The target is the UPF0438 protein YifE from Gallaecimonas.

Target sequence: MNSFMSGKKFFDDLNYPRGFQRSGDFTITEANVLTDKGMGMHLLASGQREPMTSDEQRFVSVCRGEVPASSVEEKVWMKYLNRITQRRHIYTICDAPARNGTPDFDTSDSSDE

Starting antibody Fv, with heavy (HC) and light (LC) chains each numbered sequentially: VH: QVQLQESGPGLVKPSETLSLTCTVSGFSVSDGYWHWVRQAPGKGLEWLGVILDEENTYYNTPFTSRLTISVDTSKNQFSLKLSSVTAADTAVYYCARESEEGIDHWGQGTLVTVSS VL: EIVLTQSPDFQSVTPKEKVTITCRASQSVADYLHWYQQKPDQSPKLLIKHASELHSGIPSRFSGSGSGTDFTLTINSLEAEDAATYYCQQASGDQFTFGQGTKLEIK

Predicted complex (target, then binder):
């Protein structure tokens, strides 16, 4: 099936230099979903790719906060975003006024090296 | 202290439904992903499927028409139903937990024999 | 569908020897390959995840290597308790597949 596929593996060398599966943050299943589908999910979430399937359309609605996460892809992507926000206290991917009020300074620094 | 225990009938008649339950202790069934794996006598391991939550289950492709995996959070259990069984479904059935550490907690296994 | 083929199917080995078991995937699984040990009448036990990461509590004589399609499990200085059947397992996509197993026996 073509949902979320991009022909490229997804990596996040900044937050996960040893890969998702070796991080302790994700199960085998979750790491596989991120690696195989994460580039497609990233492009859809950022608006760089138009959703072409109903699964992709629902995923985009979850990213916009319109419906709660339900599918594996939706839950894993939200988990990934939550983890990288908690890890990155000084260079969050959004400006302070656009962060939805998520506290970057809460205790998350204790879990980083 | 995490324990998984398979339970169910050890003998099932051909064409009937094999039904097993895995009782989880030491963890909430909502904390982890739950696998069924089987092993026919003298043969290798065969993955059957995994349930991630009430909404998300993956099945090994040849089993998609016969296999249902479900979870009961109130009893801290997850279950397997395999319909239309034959002698080829005779096996030891294992339940297992997947976490960030991998699939590292397994039940003892229960033998199910399909015979008239 | 990804098929995992292990070699050898069976090996009779002497204690203290180095043992090598191979697993070949029909298509690339990157490093999403895991190794399990199953002793007679016991449940499988996770040895190695992600091709080379030794699971907690597993003796250091076990190691794994490889990526893509060719993977190796190595036991340095085999001990009698290592008599078991060993399985590789891939977990790519939404399917988990086991190899057919490699049985090690002690001479």
């Amino acid at each position: 099936m073509n949902s979320f596929m991009s022909g490229k593996k997804f990596f996040d060398d900044l937050n996960y230099p040893r890969g998702f599966q070796r991080s302790g943050d994700f199960t085998i299943t979750e790491a596989n979903v991120l690696t195989d589908k994460g580039m497609g999910m990233h492009l859809l979430a950022s608006g760089q790719r138009e959703p072409m399937t109903s699964d992709e359309q629902r995923f985009v609605s979850v990213c916009r906060g319109e419906v709660p996460a339900s599918s594996v892809e939706e839950k894993v992507w939200m988990k990934y975003l939550n983890r990288i926000t908690q890890r990155r206290h000084i260079y969050t991917i959004c400006d302070a006024p656009a962060r939805n009020g998520t506290p970057d300074f809460d205790t998350s620094d204790s879990s980083d090296e | 202290q995490v324990q998984l225990q398979e339970s169910g009938p050890g003998l099932v008649k051909p064409s009937e439904t094999l039904s097993l339950t895995c009782t989880v202790s030491g963890f909430s069934v909502s904390d982890g992903y739950w696998h069924w794996v089987r092993q026919a006598p003298g043969k290798g391991l065969e993955w059957l499927g995994v349930i991630l939550d009430e909404e998300n289950t993956y099945y090994n492709t040849p089993f998609t028409s016969r296999l249902t995996i479900s979870v009961d959070t109130s009893k801290n259990q997850f279950s397997l139903k395999l319909s239309s069984v034959t002698a080829a479904d005779t096996a030891v059935y294992y339940c297992a937990r997947e976490s960030e550490e991998g699939i590292d907690h397994w039940g003892q296994g229960t033998l199910v024999t399909v015979s008239s | 569908e990804i098929v995992l083929t292990q070699s050898p199917d069976f090996q009779s080995v002497t204690p203290k020897e180095k043992v090598t078991i191979t697993c070949r995937a029909s298509q690339s699984v990157a490093d999403y390959l895991h190794w399990y040990q199953q002793k007679p009448d016991q449940s499988p036990k996770l040895l190695i995840k992600h091709a080379s990461e030794l699971h907690s509590g597993i003796p250091s004589r076990f190691s794994g290597s490889g990526s893509g399609t060719d993977f190796t499990l190595t036991i340095n200085s085999l001990e009698a308790e290592d008599a078991a059947t060993y399985y590789c397992q891939q977990a790519s996509g939404d399917q988990f597949t086991f190899g057919q197993g490699t049985k090690l026996e002690i001479k």

All structures here were predicted, and the outcomes were computed from them rather than measured.

## HC Glu100Leu

Replacing HC Glu100 in CDR-H3 with leucine was predicted to impair binding severely. The glutamate had lain against target Gly24, Asp25 and Phe26 and formed a salt bridge with target Lys79. Leucine cannot make that bridge, but the variant had no reliable placement from which to read new contacts.

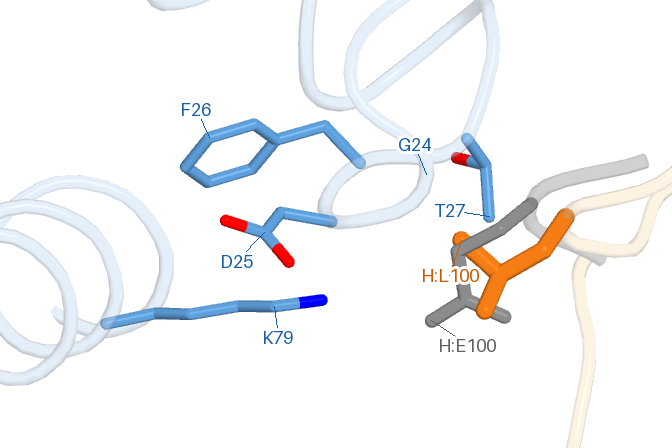
HC Glu100Leu, with the old side chain in gray, the new one in orange, and target Gly24 to Thr27 and Lys79 in blue. Each close-up shows one of several predicted models, with close polar atoms joined by dashes; some don't hold up in repeat predictions, and the text doesn't count them.

## LC Ser52Asp

With LC Ser52Asp, in CDR-L2, the modelled interface improved. Serine had only grazed target Arg22, whereas aspartate formed a salt bridge with it. LC Asp31 already paired with this loop arginine, which apparently could accommodate more negative charge. The variant became the parent.

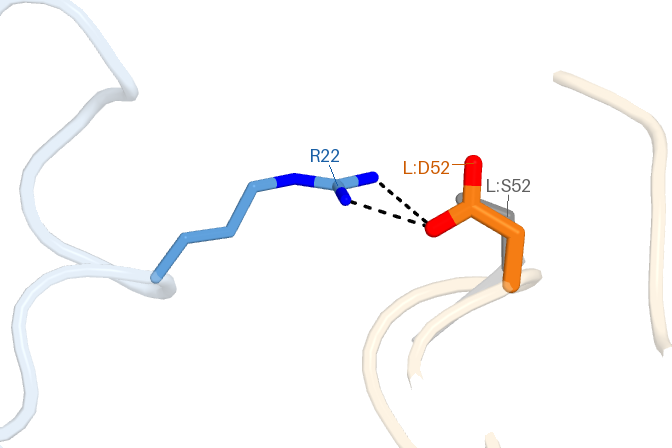
LC Ser52Asp beside target Arg22.

## HC Tyr33Val

The CDR-H1 replacement HC Tyr33Val left predicted binding about level and was not kept. Valine still met target Thr27, Thr29 and Glu30, but lacked tyrosine's hydrogen bond to Glu30. The pose shifted, with HC Asp31 replacing HC Asp53 as a partner of target Lys75 and hydrogen bonds to target Ser70 disappearing. Gains and losses may have cancelled.

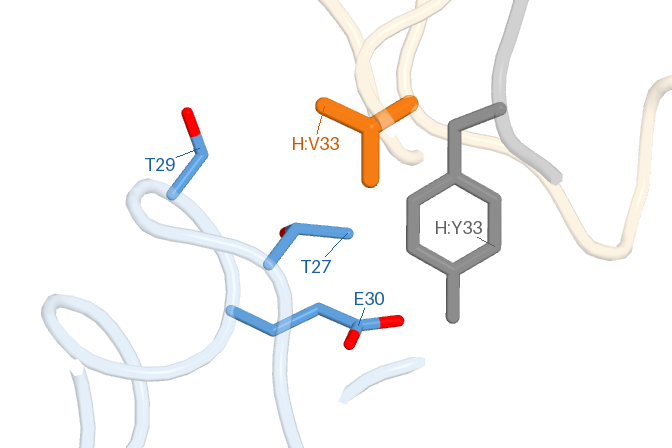
HC Tyr33Val with target Thr27, Thr29 and Glu30.

## HC Glu100Tyr

HC Glu100Tyr gave a much poorer predicted binder. Tyrosine stayed against target Asp25, Phe26 and Thr27, but lost Gly24 and offered Lys79 a hydrogen bond in place of a salt bridge. LC hydrogen bonds also rearranged. A bulky neutral ring seemed a poor substitute for the carboxylate.

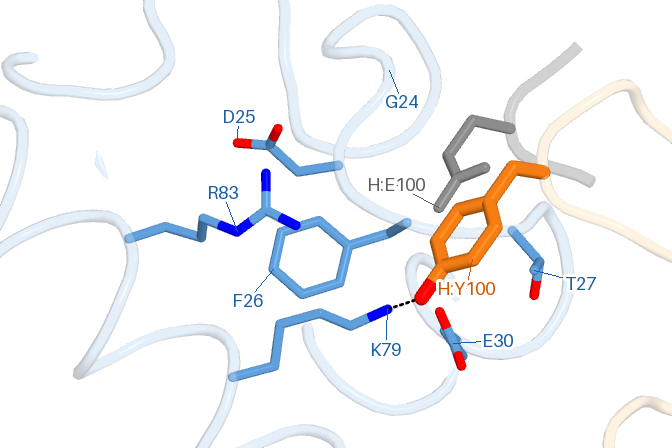
HC Glu100Tyr with target Gly24 to Thr27, Glu30, Lys79 and Arg83.

## HC Glu98Asp

By the model, HC Glu98Asp in CDR-H3 was far less likely to bind, and no dependable pose emerged. Glutamate had hydrogen-bonded to target Thr27 and Thr29 and to the backbone of Ile28 and Thr29, at the start of a helix. Aspartate keeps the charge but is one methylene shorter, so reach probably mattered.

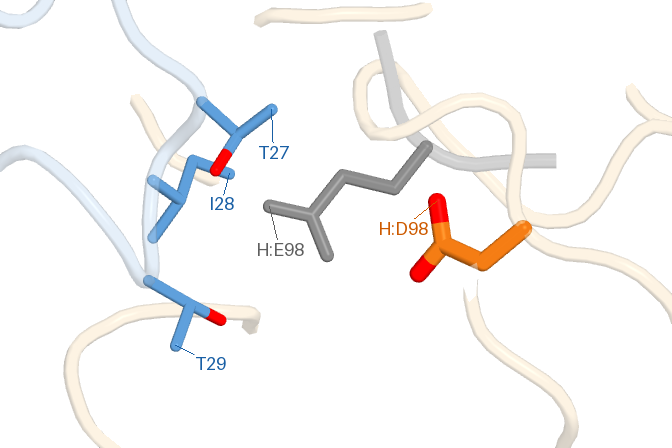
HC Glu98Asp with target Thr27, Ile28 and Thr29.

## HC Tyr33Arg

The modelled interface deteriorated sharply with HC Tyr33Arg. The complex could not be placed with confidence, even though target Glu30 offered an opposite charge. Since valine had been tolerated, the patch around target Thr27 and Thr29 may prefer an uncharged packing surface to a long, charged side chain.

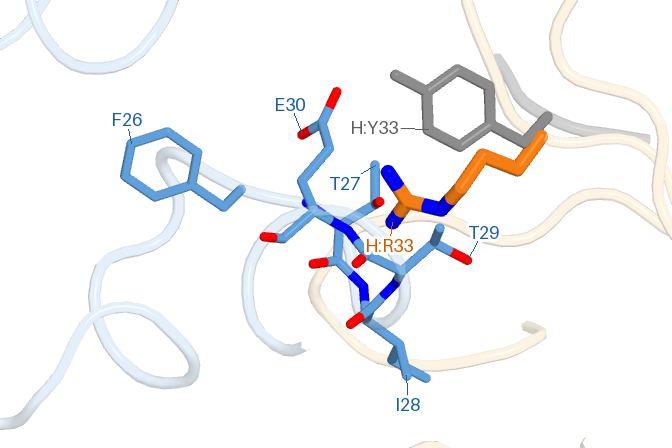
HC Tyr33Arg laid onto the parent's pose, with target Phe26 to Glu30.

## LC Asp52Lys

Reversing a charge with LC Asp52Lys was predicted to impair binding. The salt bridge to target Arg22 vanished, lysine found no lasting partner, and the LC His50 backbone lost its hydrogen bond to the same arginine. Together with the serine comparison, this suggested a preference for an acid here.

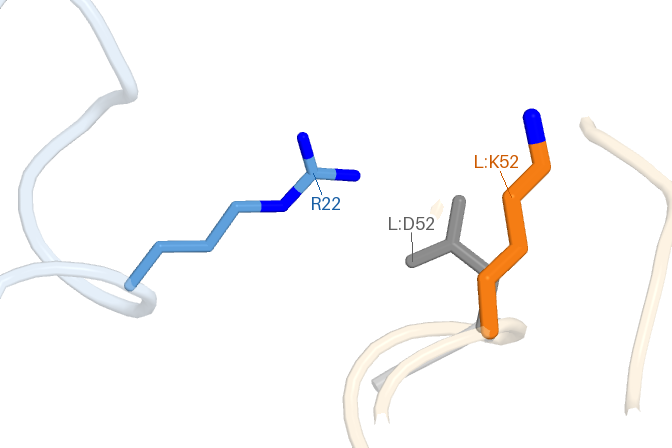
LC Asp52Lys beside target Arg22.

## LC Tyr32Asp

LC Tyr32Asp, in CDR-L1, produced a better predicted binder and was carried forward. Tyrosine had rested against target Gln21, Asn32 and Thr35, hydrogen-bonding to Thr35 and the Ala31 backbone. Aspartate retained only the Gln21 contact, and LC Asp31 lost its hydrogen bond to that residue. These losses do not explain the gain, though the ring may have crowded the site.

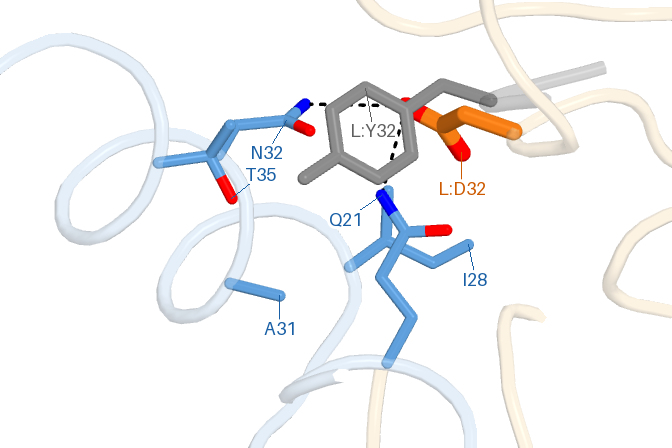
LC Tyr32Asp with target Gln21, Ile28, Ala31, Asn32 and Thr35.

## LC Ala30Asp

Predicted binding hardly moved with LC Ala30Asp, also in CDR-L1. Alanine had made no consistent contact, while aspartate formed a salt bridge with target Lys9. Such a pair may barely repay the cost of shedding water, and the parent kept its alanine.

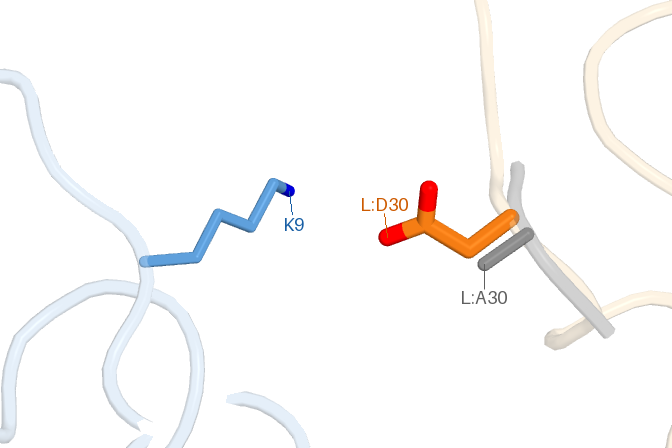
LC Ala30Asp beside target Lys9.

## HC Glu100Lys

The HC Glu100Lys variant was less likely to bind, by the model. Lysine kept only Asp25 among the target loop contacts, lost the bridge to target Lys79, and brought positive charge near target Arg83. Removing glutamate's close approach to the acidic target Glu30 evidently did not compensate.

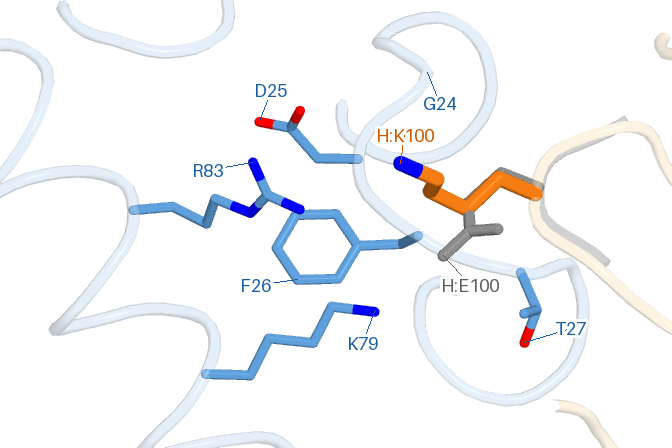
HC Glu100Lys with target Gly24 to Thr27, Lys79 and Arg83.

## HC Glu100Gln

With HC Glu100Gln, the modelled interface deteriorated. Glutamine preserved contact with target Gly24, Asp25 and Phe26, but lost Thr27 and the Lys79 salt bridge. Because its shape is so close to glutamate's, this was the clearest sign that the charge itself contributed.

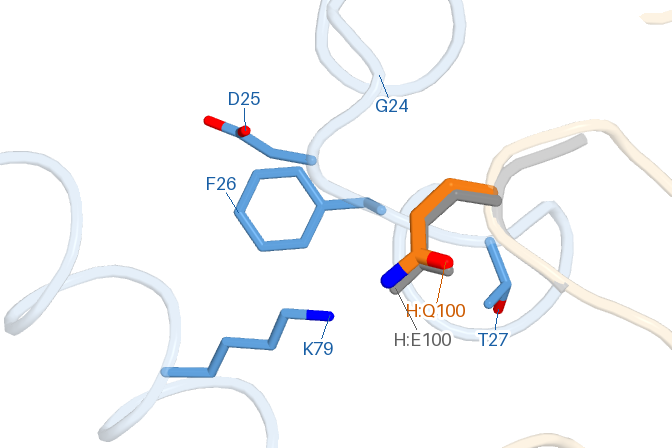
HC Glu100Gln with target Gly24 to Thr27 and Lys79.

## HC Leu52Tyr

In CDR-H2, HC Leu52Tyr was predicted to impair binding greatly. Leucine had spanned target Thr29 and Val72, both in helices, whereas tyrosine lay against Val72 and Lys75. Hydrogen bonds from HC Tyr33 to target Glu30 and from HC Glu55 to target Ser70 also disappeared, suggesting that the ring disturbed its neighbors.

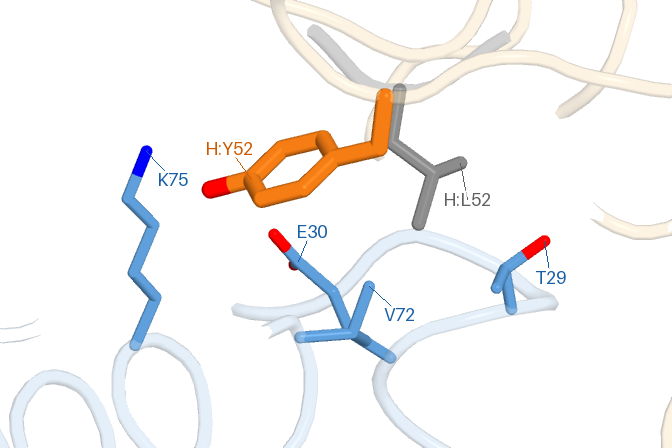
HC Leu52Tyr with target Thr29, Glu30, Val72 and Lys75.

## LC Asp32Gly

LC Asp32Gly made the antibody more likely to bind, by the model, and this variant became the parent. Aspartate had leaned on target Gln21, which glycine only brushed. Again, contacts did not explain the gain. The progression from tyrosine through aspartate to glycine suggested a benefit from less bulk, perhaps helped by backbone flexibility.

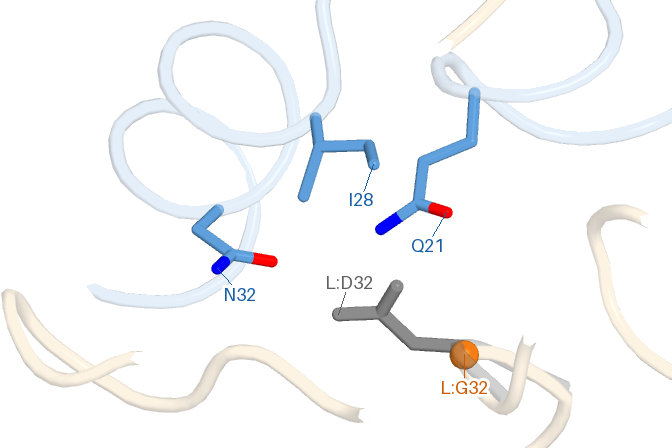
LC Asp32Gly with target Gln21, Ile28 and Asn32.

## HC Gly102Tyr

The CDR-H3 replacement HC Gly102Tyr yielded a far poorer predicted binder, with no trustworthy pose. Glycine had just reached target Ile28, which sat against LC His34 and Phe96. There was probably no room for an aromatic ring, although the loop may also have needed glycine's flexibility.

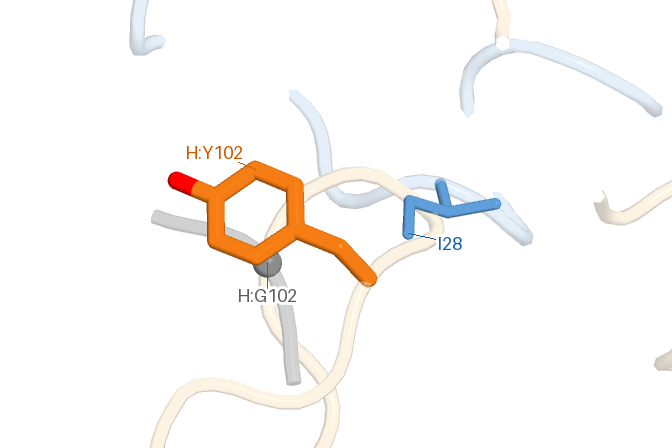
HC Gly102Tyr laid onto the parent's pose, beside target Ile28.

## HC Asp53Tyr

After HC Asp53Tyr, in CDR-H2, the modelled interface deteriorated badly. Tyrosine hydrogen-bonded to target Glu30 and lay against Val72 and Lys75, but gave up aspartate's salt bridge to Lys75. The added contacts apparently could not offset the lost charge or the extra bulk.

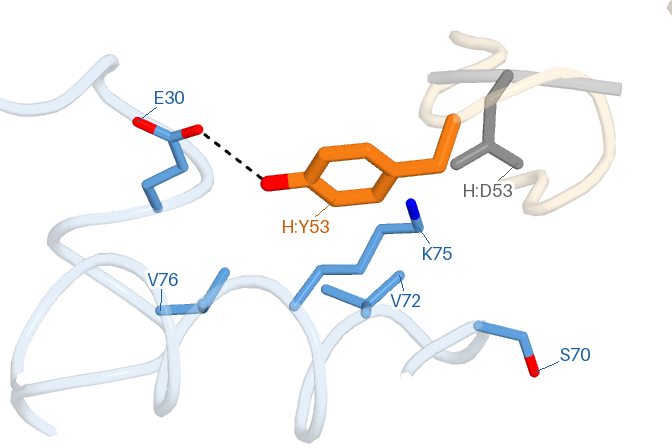
HC Asp53Tyr with target Glu30, Ser70, Val72, Lys75 and Val76.

## LC His50Thr

LC His50Thr, in CDR-L2, was about as likely to bind as the parent, by the model, and was not retained. Threonine lost histidine's contacts with target Gln21 but kept the packing and backbone hydrogen bond with Arg22. LC Lys49 picked up the Gln21 backbone, perhaps compensating.

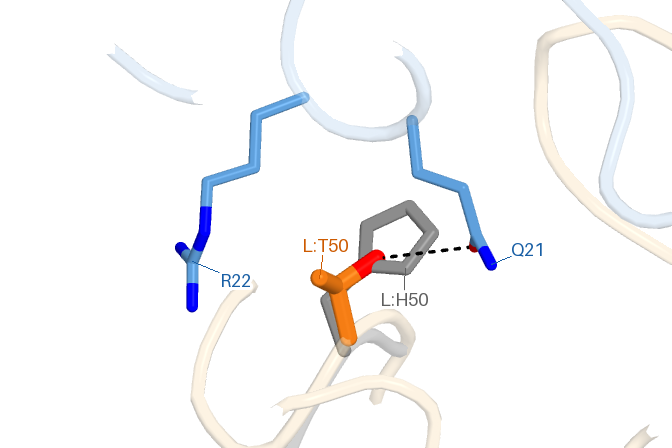
LC His50Thr with target Gln21 and Arg22.

## HC Tyr58Phe

The modelled interface held steady with HC Tyr58Phe in CDR-H2. Tyrosine had only skimmed target Thr29, Val33 and Val72, and phenylalanine still lightly met Val72. The hydroxyl seemed to contribute little, and the parent stayed unchanged.

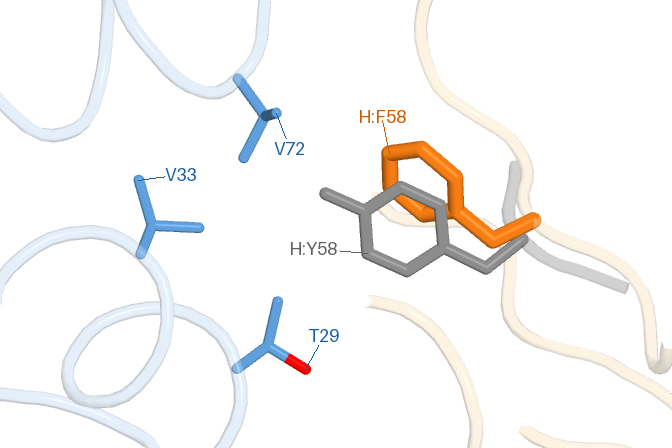
HC Tyr58Phe with target Thr29, Val33 and Val72.

## HC Leu52Tyr with LC Gly32

Repeated on the parent carrying LC Gly32, HC Leu52Tyr again gave a much poorer predicted binder. Tyrosine once more exchanged target Thr29 for Lys75 while keeping Val72. This time the neighboring hydrogen bonds survived, making a poor fit between Thr29 and Val72 the likelier common cause.

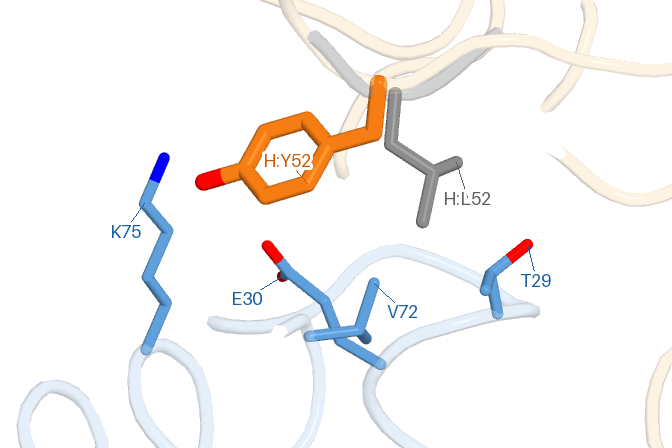
HC Leu52Tyr among target Thr29, Glu30, Val72 and Lys75.

## The resulting design

The highest-ranked variant carried LC Ser52Asp and LC Tyr32Gly. It was a far better predicted binder than the start, with a confidently modelled interface.

Final sequence: VH: QVQLQESGPGLVKPSETLSLTCTVSGFSVSDGYWHWVRQAPGKGLEWLGVILDEENTYYNTPFTSRLTISVDTSKNQFSLKLSSVTAADTAVYYCARESEEGIDHWGQGTLVTVSS VL: EIVLTQSPDFQSVTPKEKVTITCRASQSVADGLHWYQQKPDQSPKLLIKHADELHSGIPSRFSGSGSGTDFTLTINSLEAEDAATYYCQQASGDQFTFGQGTKLEIK

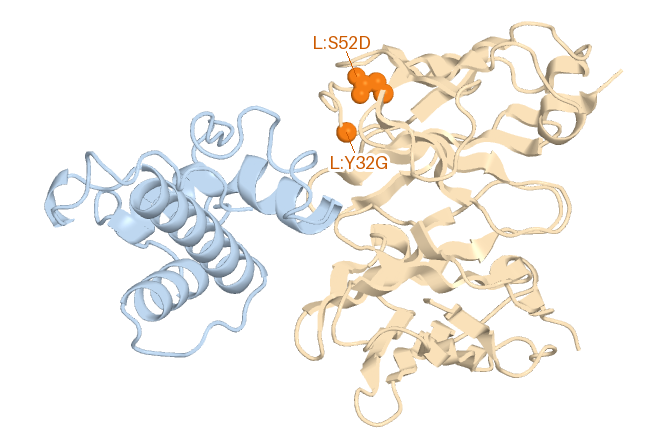
The final complex, with the target in pale blue, the binder in pale orange and the changes from the start as orange spheres.

Against YifE, the predictions favor well-placed acids: HC Glu98 reaching target Thr27 to Thr29, HC Glu100 paired with target Lys79, HC Asp53 with target Lys75, and LC Asp52 with target Arg22. They also favor leucine at HC 52 between target Thr29 and Val72, an uncharged packing residue such as tyrosine or valine at HC 33, and glycine at LC 32 and HC 102. LC 30, LC 50 and HC 58 tolerated the replacements tried.

They argue against shortening HC Glu98, removing the charge of HC Glu100, placing positive residues at HC 33, HC 100 or LC 52, and putting tyrosine at LC 32 or HC 52, 53, 100 or 102. Matching charge and size appeared to matter more to predicted binding than adding contacts.